Designing a small helical binder for a bacterial inorganic pyrophosphatase

The target was a bacterial inorganic pyrophosphatase, an enzyme that splits pyrophosphate into phosphate. The site combined loops with helical stretches near both ends of its chain, mixing charged and hydrophobic residues.

Target sequence: MFARRDYIRDYMMIPPGTGEAAVVNVIVEIPKGRRNKYEVDKVTGLIKLDRYLYSSAVYPGDYGFIPQTLAEDGDPLDALVMVNEATFSGCLIEARVVGIFRMKDKGFNDFKVLAVPHKDPLFAHIKKLEDVPVHFVREVEFFFTTYKQLEGVSVEALGWASSEEGTSEVRSSVDRFRSSLGNVRD

Starting binder, 93 residues: DKIELAREFLRVANEFLERFGDEELLEKVKKITAEDLVEKFKKDGYKELFEKLKRQVRRALKKIDSYSLREKRKLYRLQYQMVRLEFKLKRAQ

This is the structural model for those sequences.
């Protein structure tokens, strides 16, 4: 018995990864090239329009979160997936972590994992931050440091870090989630 | 805002306890207001409540295979929401 339940989007049941190091699941909220700030509503599970970005900037990649994680800001750990063609809100991408952008928003760490589609041959050669086109890295940083300026919000860029540091933050966020409520360990 | 976070946490905790938790703890949590929760956070007075909730969530998760798919989804959603809200409430102290 399976067909009717296949239509229910329940990202909370999706694990943060497949067990392979540096490979995570990303639930897309905002597709590449969009200005609408879509978010998964944590109460209903629906894709909710939060707002339209005030600037002409668009998301430079598919943007979302890694399920079953807890970042230092109290939300799931965010990820930007470098894609050739945009996906869609609610899409699940199996992504390889290649770096992490560190920043602070309102005094709290607000890190952005940078990843690529793990099984896409177009990205097979991109395994670490140094393999990512430099202009793309600069575009991502520019986007996240400026996209809220017209809303009166400024952010503090702390810089880029390696794929190893990105994987470490994923692991820390998984551990933080598991230690918060009810997760059984040994 | 602390009050709004507390109100949302209590709503989620009540929903969890109604389906998956002990009636005794549900009756206690139903009597807690958002204002009470915020005030007792300042006094570290809800540590025991959060530990009780953690134990009941853990117990429910251990029985996850006995639930229908719909119930599993509800349990995971409620667990996730409580984790987020507890973290945000602690940070707002």
């Amino acid at each position: 018995m399976f067909a009717r339940r296949d239509y229910i989007r329940d990202y909370m049941m999706i694990p943060p990864g497949t067990g392979e190091a540096a490979v995570v699941n990303v639930i897309v909220e905002i597709p590449k090239g969009r200005r609408n700030k879509y978010e998964v509503d944590k109460v209903t599970g629906l894709i909710k329009l939060d707002r339209y970005l005030y600037s002409s900037a668009v998301y430079p990649g598919d943007y979302g979160f890694i399920p079953q994680t807890l970042a230092e800001d109290g939300d799931p750990l965010d990820a930007l997936v470098m894609v050739n063609e945009a996906t869609f809100s609610g899409c699940l991408i199996e992504a390889r972590v290649v770096g992490i952008f560190r920043m602070k928003d309102k005094g709290f760490n607000d890190f952005k994992v940078l990843a690529v589609p793990h099984k896409d041959p177009l990205f097979a050669h991109i395994k670490k931050l140094e393999d990512v086109p430099v202009h793309f890295v600069r575009e991502v940083e520019f986007f996240f440091t400026t996209y809220k300026q017209l809303e009166g919000v400024s952010v503090e860029a702390l810089g880029w870090a390696s794929s190893e540091e990105g994987t470490s933050e994923v692991r820390s966020s998984v551990d933080r989630f598991r230690s918060s409520l009810g997760n059984v360990r040994d | 805002d602390k009050i709004e976070l507390a109100r949302e946490f209590l709503r989620v905790a009540n929903e969890f306890l109604e389906r998956f938790g002990d009636e005794e703890l549900l009756e206690k949590v139903k009597k807690i207001t958002a204002e009470d929760l915020v005030e007792k956070f300042k006094k570290d007075g809800y540590k025991e409540l959060f530990e009780k909730l953690k134990r009941q969530v853990r117990r429910a998760l251990k029985k996850i295979d006995s639930y229908s798919l719909r119930e599993k989804r509800k349990l995971y959603r409620l667990q996730y929401q409580m984790v987020r809200l507890e973290f945000k409430l602690k940070r707002a102290q």

All structures and effects on binding described here were computed, not measured. Each design added substitutions to the running best, initially the starting binder, and was compared with it. Substitutions always refer to the binder.

R84M+K88Q+R91E scored below the starting binder. It removed three positive charges from helix 5 and added a negative one. Neither version had a reliable placement on the target, so contacts could not explain the drop.

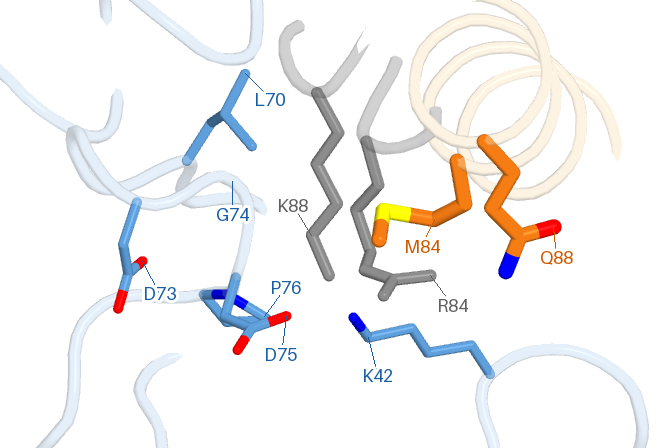
R84M and K88Q near target K42, D73 and D75, with old side chains gray, new ones orange and target residues blue. Throughout, dashed lines are the polar contacts of just the one model drawn; the text goes by what most predictions agree on, which may be fewer bonds.

R11Q+R91H left predicted binding about the same. Replacing arginines in helices 1 and 5 with largely neutral residues did not settle the binder's position.

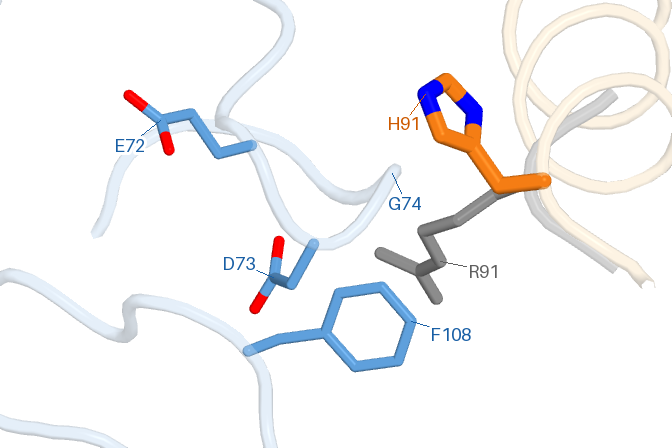
R91H with target E72, D73, G74 and F108.

Q79F+V83A also scored level with the start. Helix 5 gained an aromatic ring and lost bulk one turn later, but its docking remained uncertain.

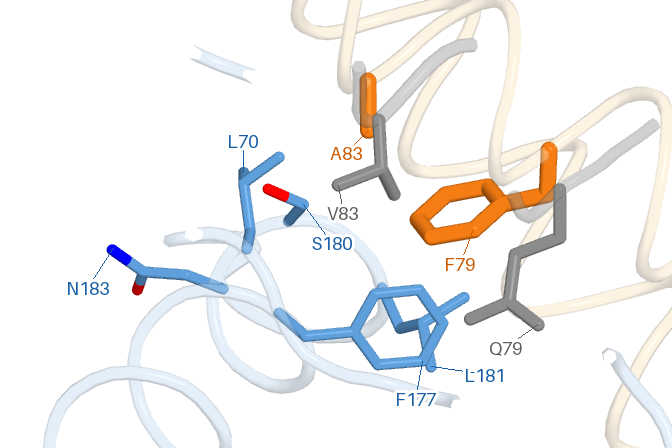
V83A and Q79F with target L70, F177 and L181.

R58S+Q79S+V83L brought a predicted loss. Serines shortened side chains in helices 4 and 5, while leucine enlarged position 83. With no dependable model of the complex, the cause was unclear.

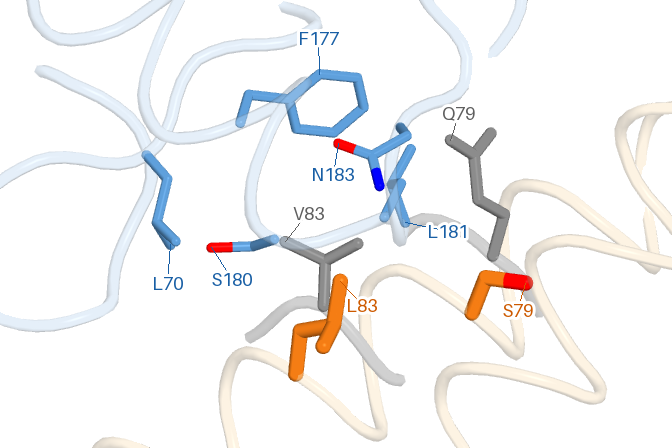
V83L and Q79S with target L70, F177 and S180.

E8Q+M82L made no appreciable difference to the score. Neither the glutamine in helix 1 nor the leucine in helix 5 touched the target consistently.

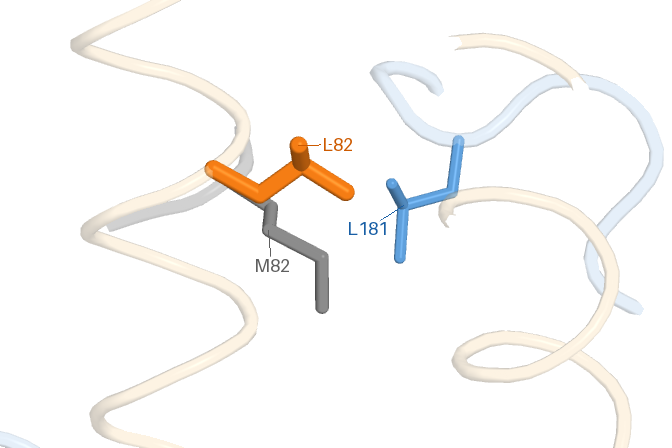
M82L beside target L181.

R84A+R91I scored about even with the start, which remained the running best. In helix 5, A84 grazed target G74, and I91 lay against target F108, a reasonable hydrophobic pairing that brought no net predicted benefit.

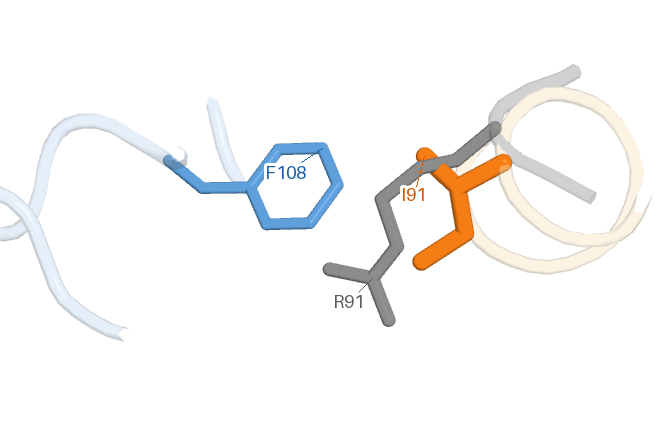
R91I near target F108, with the old binder overlaid on the new pose.

Q79E+R84Q was predicted to strengthen binding and became the running best. Where the start had been poorly placed, helix 5 now had definite partners: E79 rested against target F177, and Q84 hydrogen-bonded to target D75 and the backbone of G74. Glutamine's amide can donate hydrogen bonds to such an acidic loop, though the credit belonged to the pair.

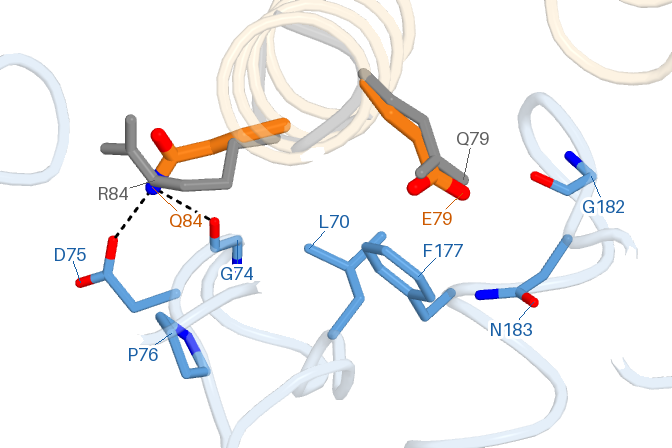
R84Q and Q79E with target G74, D75 and F177.

V83A+Q84Y scored below the new running best. V83 had nestled against target F177, S180 and L181, while Q84 had bonded to the loop. With both replaced, the binder lost its defined position. Alanine may have been too small to fill valine's place, but the two effects were not separated.

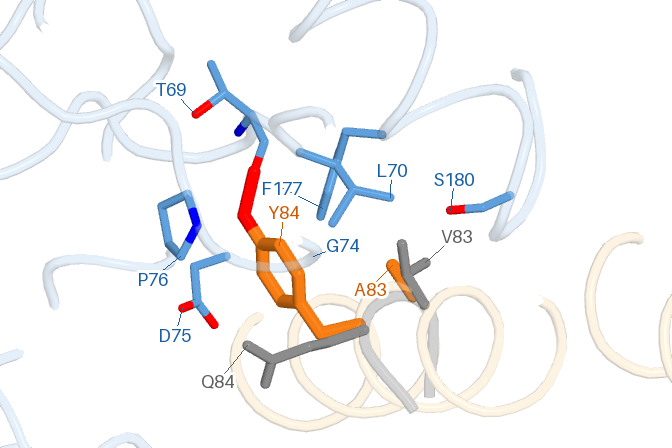
Q84Y and V83A with target L70, D75 and F177.

L53R+Q81V produced a large predicted loss. L53 in helix 4 had only brushed target L181, and Q81 in helix 5 had skimmed target V43, yet the docking became unreliable. Such light contacts hardly explained it. A charge replacing leucine, or a β-branched valine within a helix, may have unsettled the binder itself.

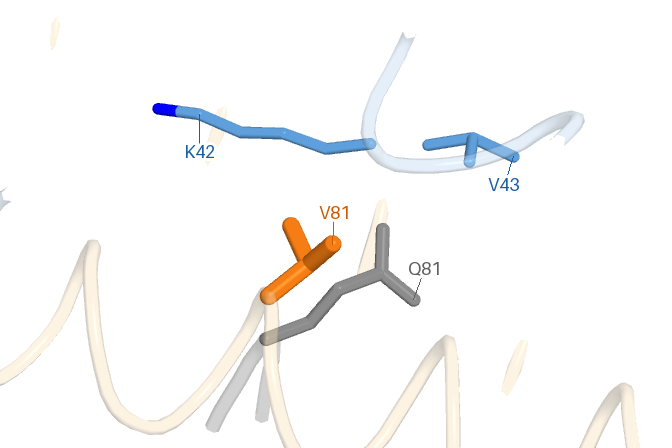
Q81V with target K42 and V43.

F50L+K88R scored much like the running best and was not kept. Position 50 in helix 4 gave up a faint contact with target L181. R88 preserved the lysine's salt bridge to target D75, as another positive residue might, but no longer leaned on G74.

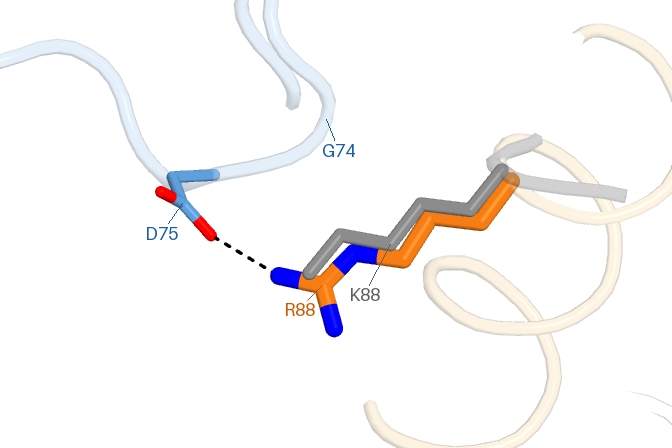
K88R with target G74 and D75.

K62R+E79D was predicted to weaken binding sharply, and the binder's placement became uncertain. K62 in helix 4 had had no consistent partner, whereas E79 had lain against target F177. Aspartate keeps the charge but is shorter and less favorable in helices, making it the likelier, though unproven, cause.

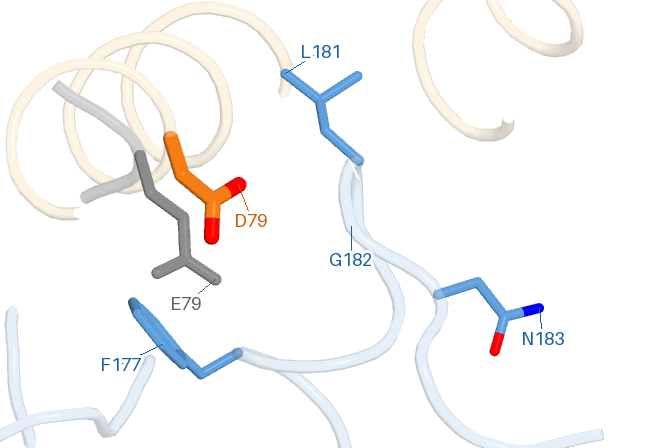
E79D with target F177 and L181.

E8D+K31S+Q81L had little effect on the score and was set aside. D8 reached target V43 but sat near the like-charged D41, and position 31 in helix 2 still had no steady partner. L81 traded glutamine's glancing touch on target V43 for packing against K42. Elsewhere, binder R77 gained a salt bridge to target D10 while binder R73 lost one to D6, so the changes may have offset each other.

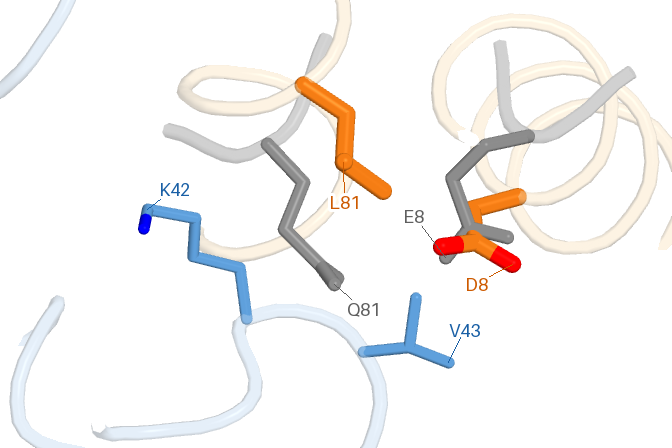
E8D and Q81L near target K42 and V43, with the old binder overlaid on the new pose.

For L61A+Q84R, the prediction was weaker binding. A61 in helix 4 picked up a contact with target V184, but R84 lacked glutamine's hydrogen bonds and lay against target K42, positive beside positive. Binder E79 also left target F177 for a salt bridge with R185. Repulsion at position 84 was a plausible contributor.

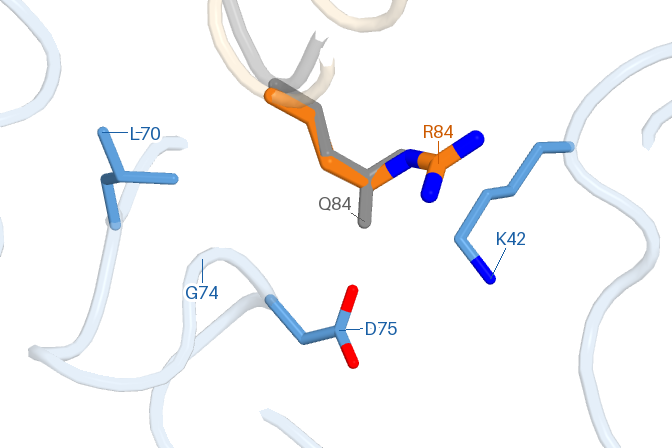
Q84R with target K42, G74 and D75.

Q81L+Q84Y scored above the running best and replaced it. The binder shifted, and Y84 exchanged glutamine's hydrogen bonds for broad contact with target K42, L70, D75, P76 and F177, plus a hydrogen bond to the T69 backbone. L81 only grazed target K42, while binder L5, R58 and R77 gained contacts with target K42, L181 and M12, respectively.

Tyrosine seemed well suited, offering a ring to the nonpolar surfaces and a hydroxyl to the backbone. Its earlier predicted loss alongside V83A suggested that it needed V83, L81 or both.

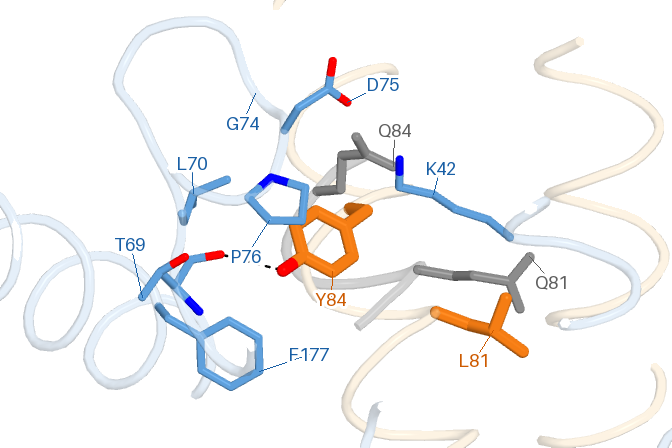
Q84Y and Q81L with target K42, T69, L70, P76 and F177.

L75A+M82I+F87A gave a predicted gain and was carried forward. All three lay in helix 5. Position 75 had no steady contact before or after, but I82 met target L181, a hydrophobic partner that methionine had not held. F87 had covered target L70, D73 and G74, whereas A87 touched only G74, and binder R91 now reached D73. Removing the ring may have let the helix settle against the loop, although no substitution was tested alone.

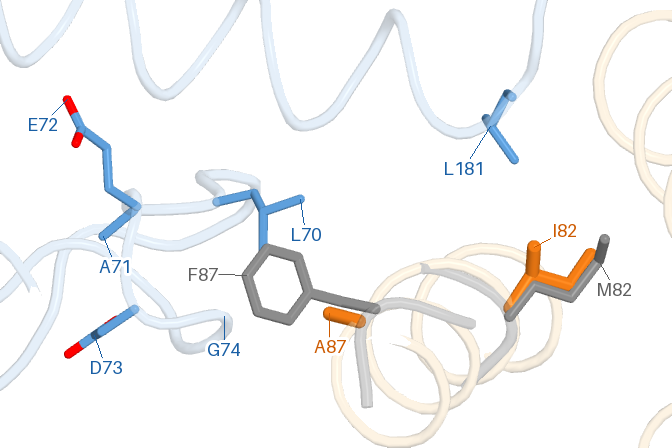
F87A and M82I with target L70, D73, G74 and L181.

R11Y+R77F+Y84F scored far below the running best. Y11 met target R5, removing R11's unfavorable closeness to target R4. F77 kept contact with target M12 and added R9, but lost arginine's hydrogen bonds to the backbone of K42 and V43. F84 retained tyrosine's packing without its bond to T69. Phenylalanine side chains cannot donate these hydrogen bonds, which probably mattered, though the share of each substitution was unknown.

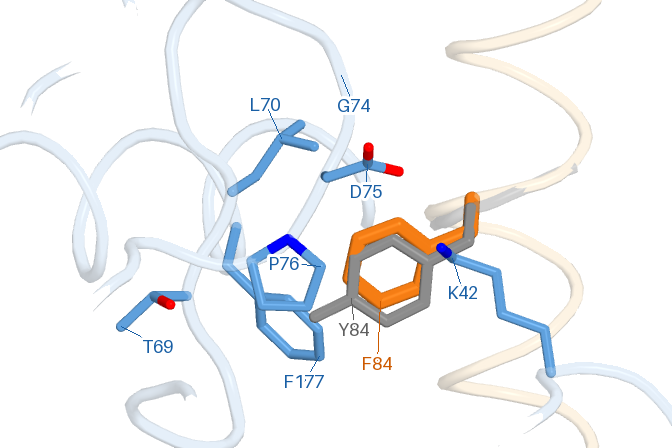
Y84F with target T69, L70, P76 and F177.

R58Q+L81W led to a large predicted loss. R58 in helix 4 had lain along target L181 and hydrogen-bonded to its backbone; Q58 instead bonded to the N183 backbone and touched V184. W81 spread across target M12, K42 and V43, but binder L5 and Y80 lost contact with K42, and binder R77 lost its bond to V43. The bulky tryptophan may have displaced useful neighbors.

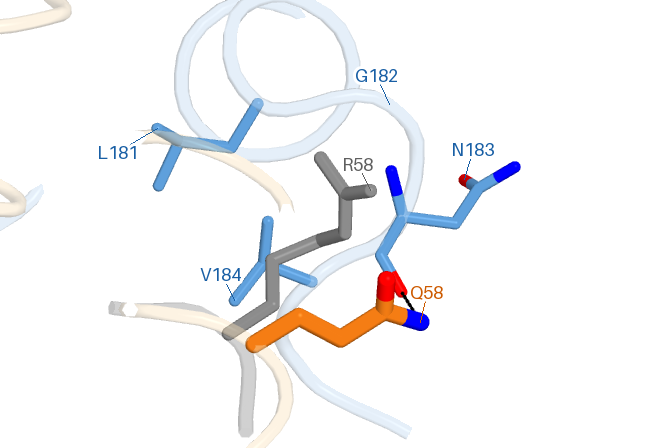
R58Q with target L181, N183 and V184.

The best design overall was the one made by L75A+M82I+F87A. Relative to the start it carried L75A+Q79E+Q81L+M82I+R84Y+F87A, all in helix 5. It scored far above the starting binder and had a confidently predicted interface.

Final sequence: DKIELAREFLRVANEFLERFGDEELLEKVKKITAEDLVEKFKKDGYKELFEKLKRQVRRALKKIDSYSLREKRKAYRLEYLIVYLEAKLKRAQ

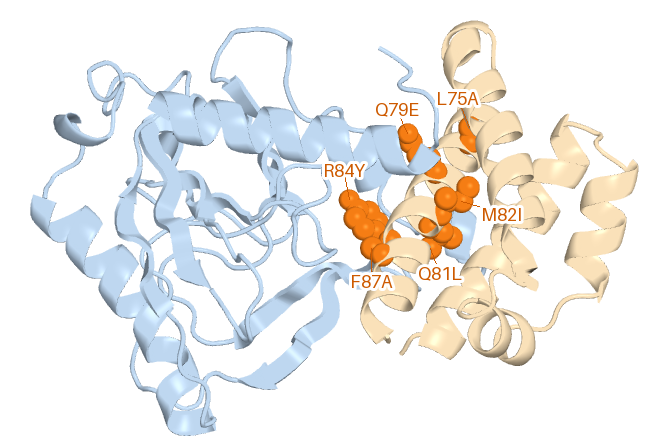
The final complex, with the target pale blue, the binder pale orange and side chains that differ from the start as orange spheres.

For this target, the predictions favor a helix that combines hydrophobic packing with hydrogen bonds to exposed backbone. At its center, binder position 84 is best served by tyrosine, fitting among target K42, L70, P76 and F177 while bonding to T69. Around target F177 and L181, the favored set is valine at 83, isoleucine at 82 and a side chain with glutamate's reach at 79. Alanine suffices at 87, facing target G74, and moderately sized leucine fits at 81.

Long, positive side chains hold the modelled edges: binder R77 bonds to the backbone of target K42 and V43, R91 to that of D73, and K54 and R58 to that of S180 and L181. Binder R73 pairs with target D10, while Y76 and Y80 cover target M13 and M12.

The predictions argue against arginine at 84 or 53, aspartate at 79, alanine at 83 beside Y84, valine or tryptophan at 81, glutamine at 58, and phenylalanine at 77 or 84. Each was tried only in combination, so these are cautions rather than rules. More broadly, they discourage adding bulk at the expense of backbone hydrogen bonds.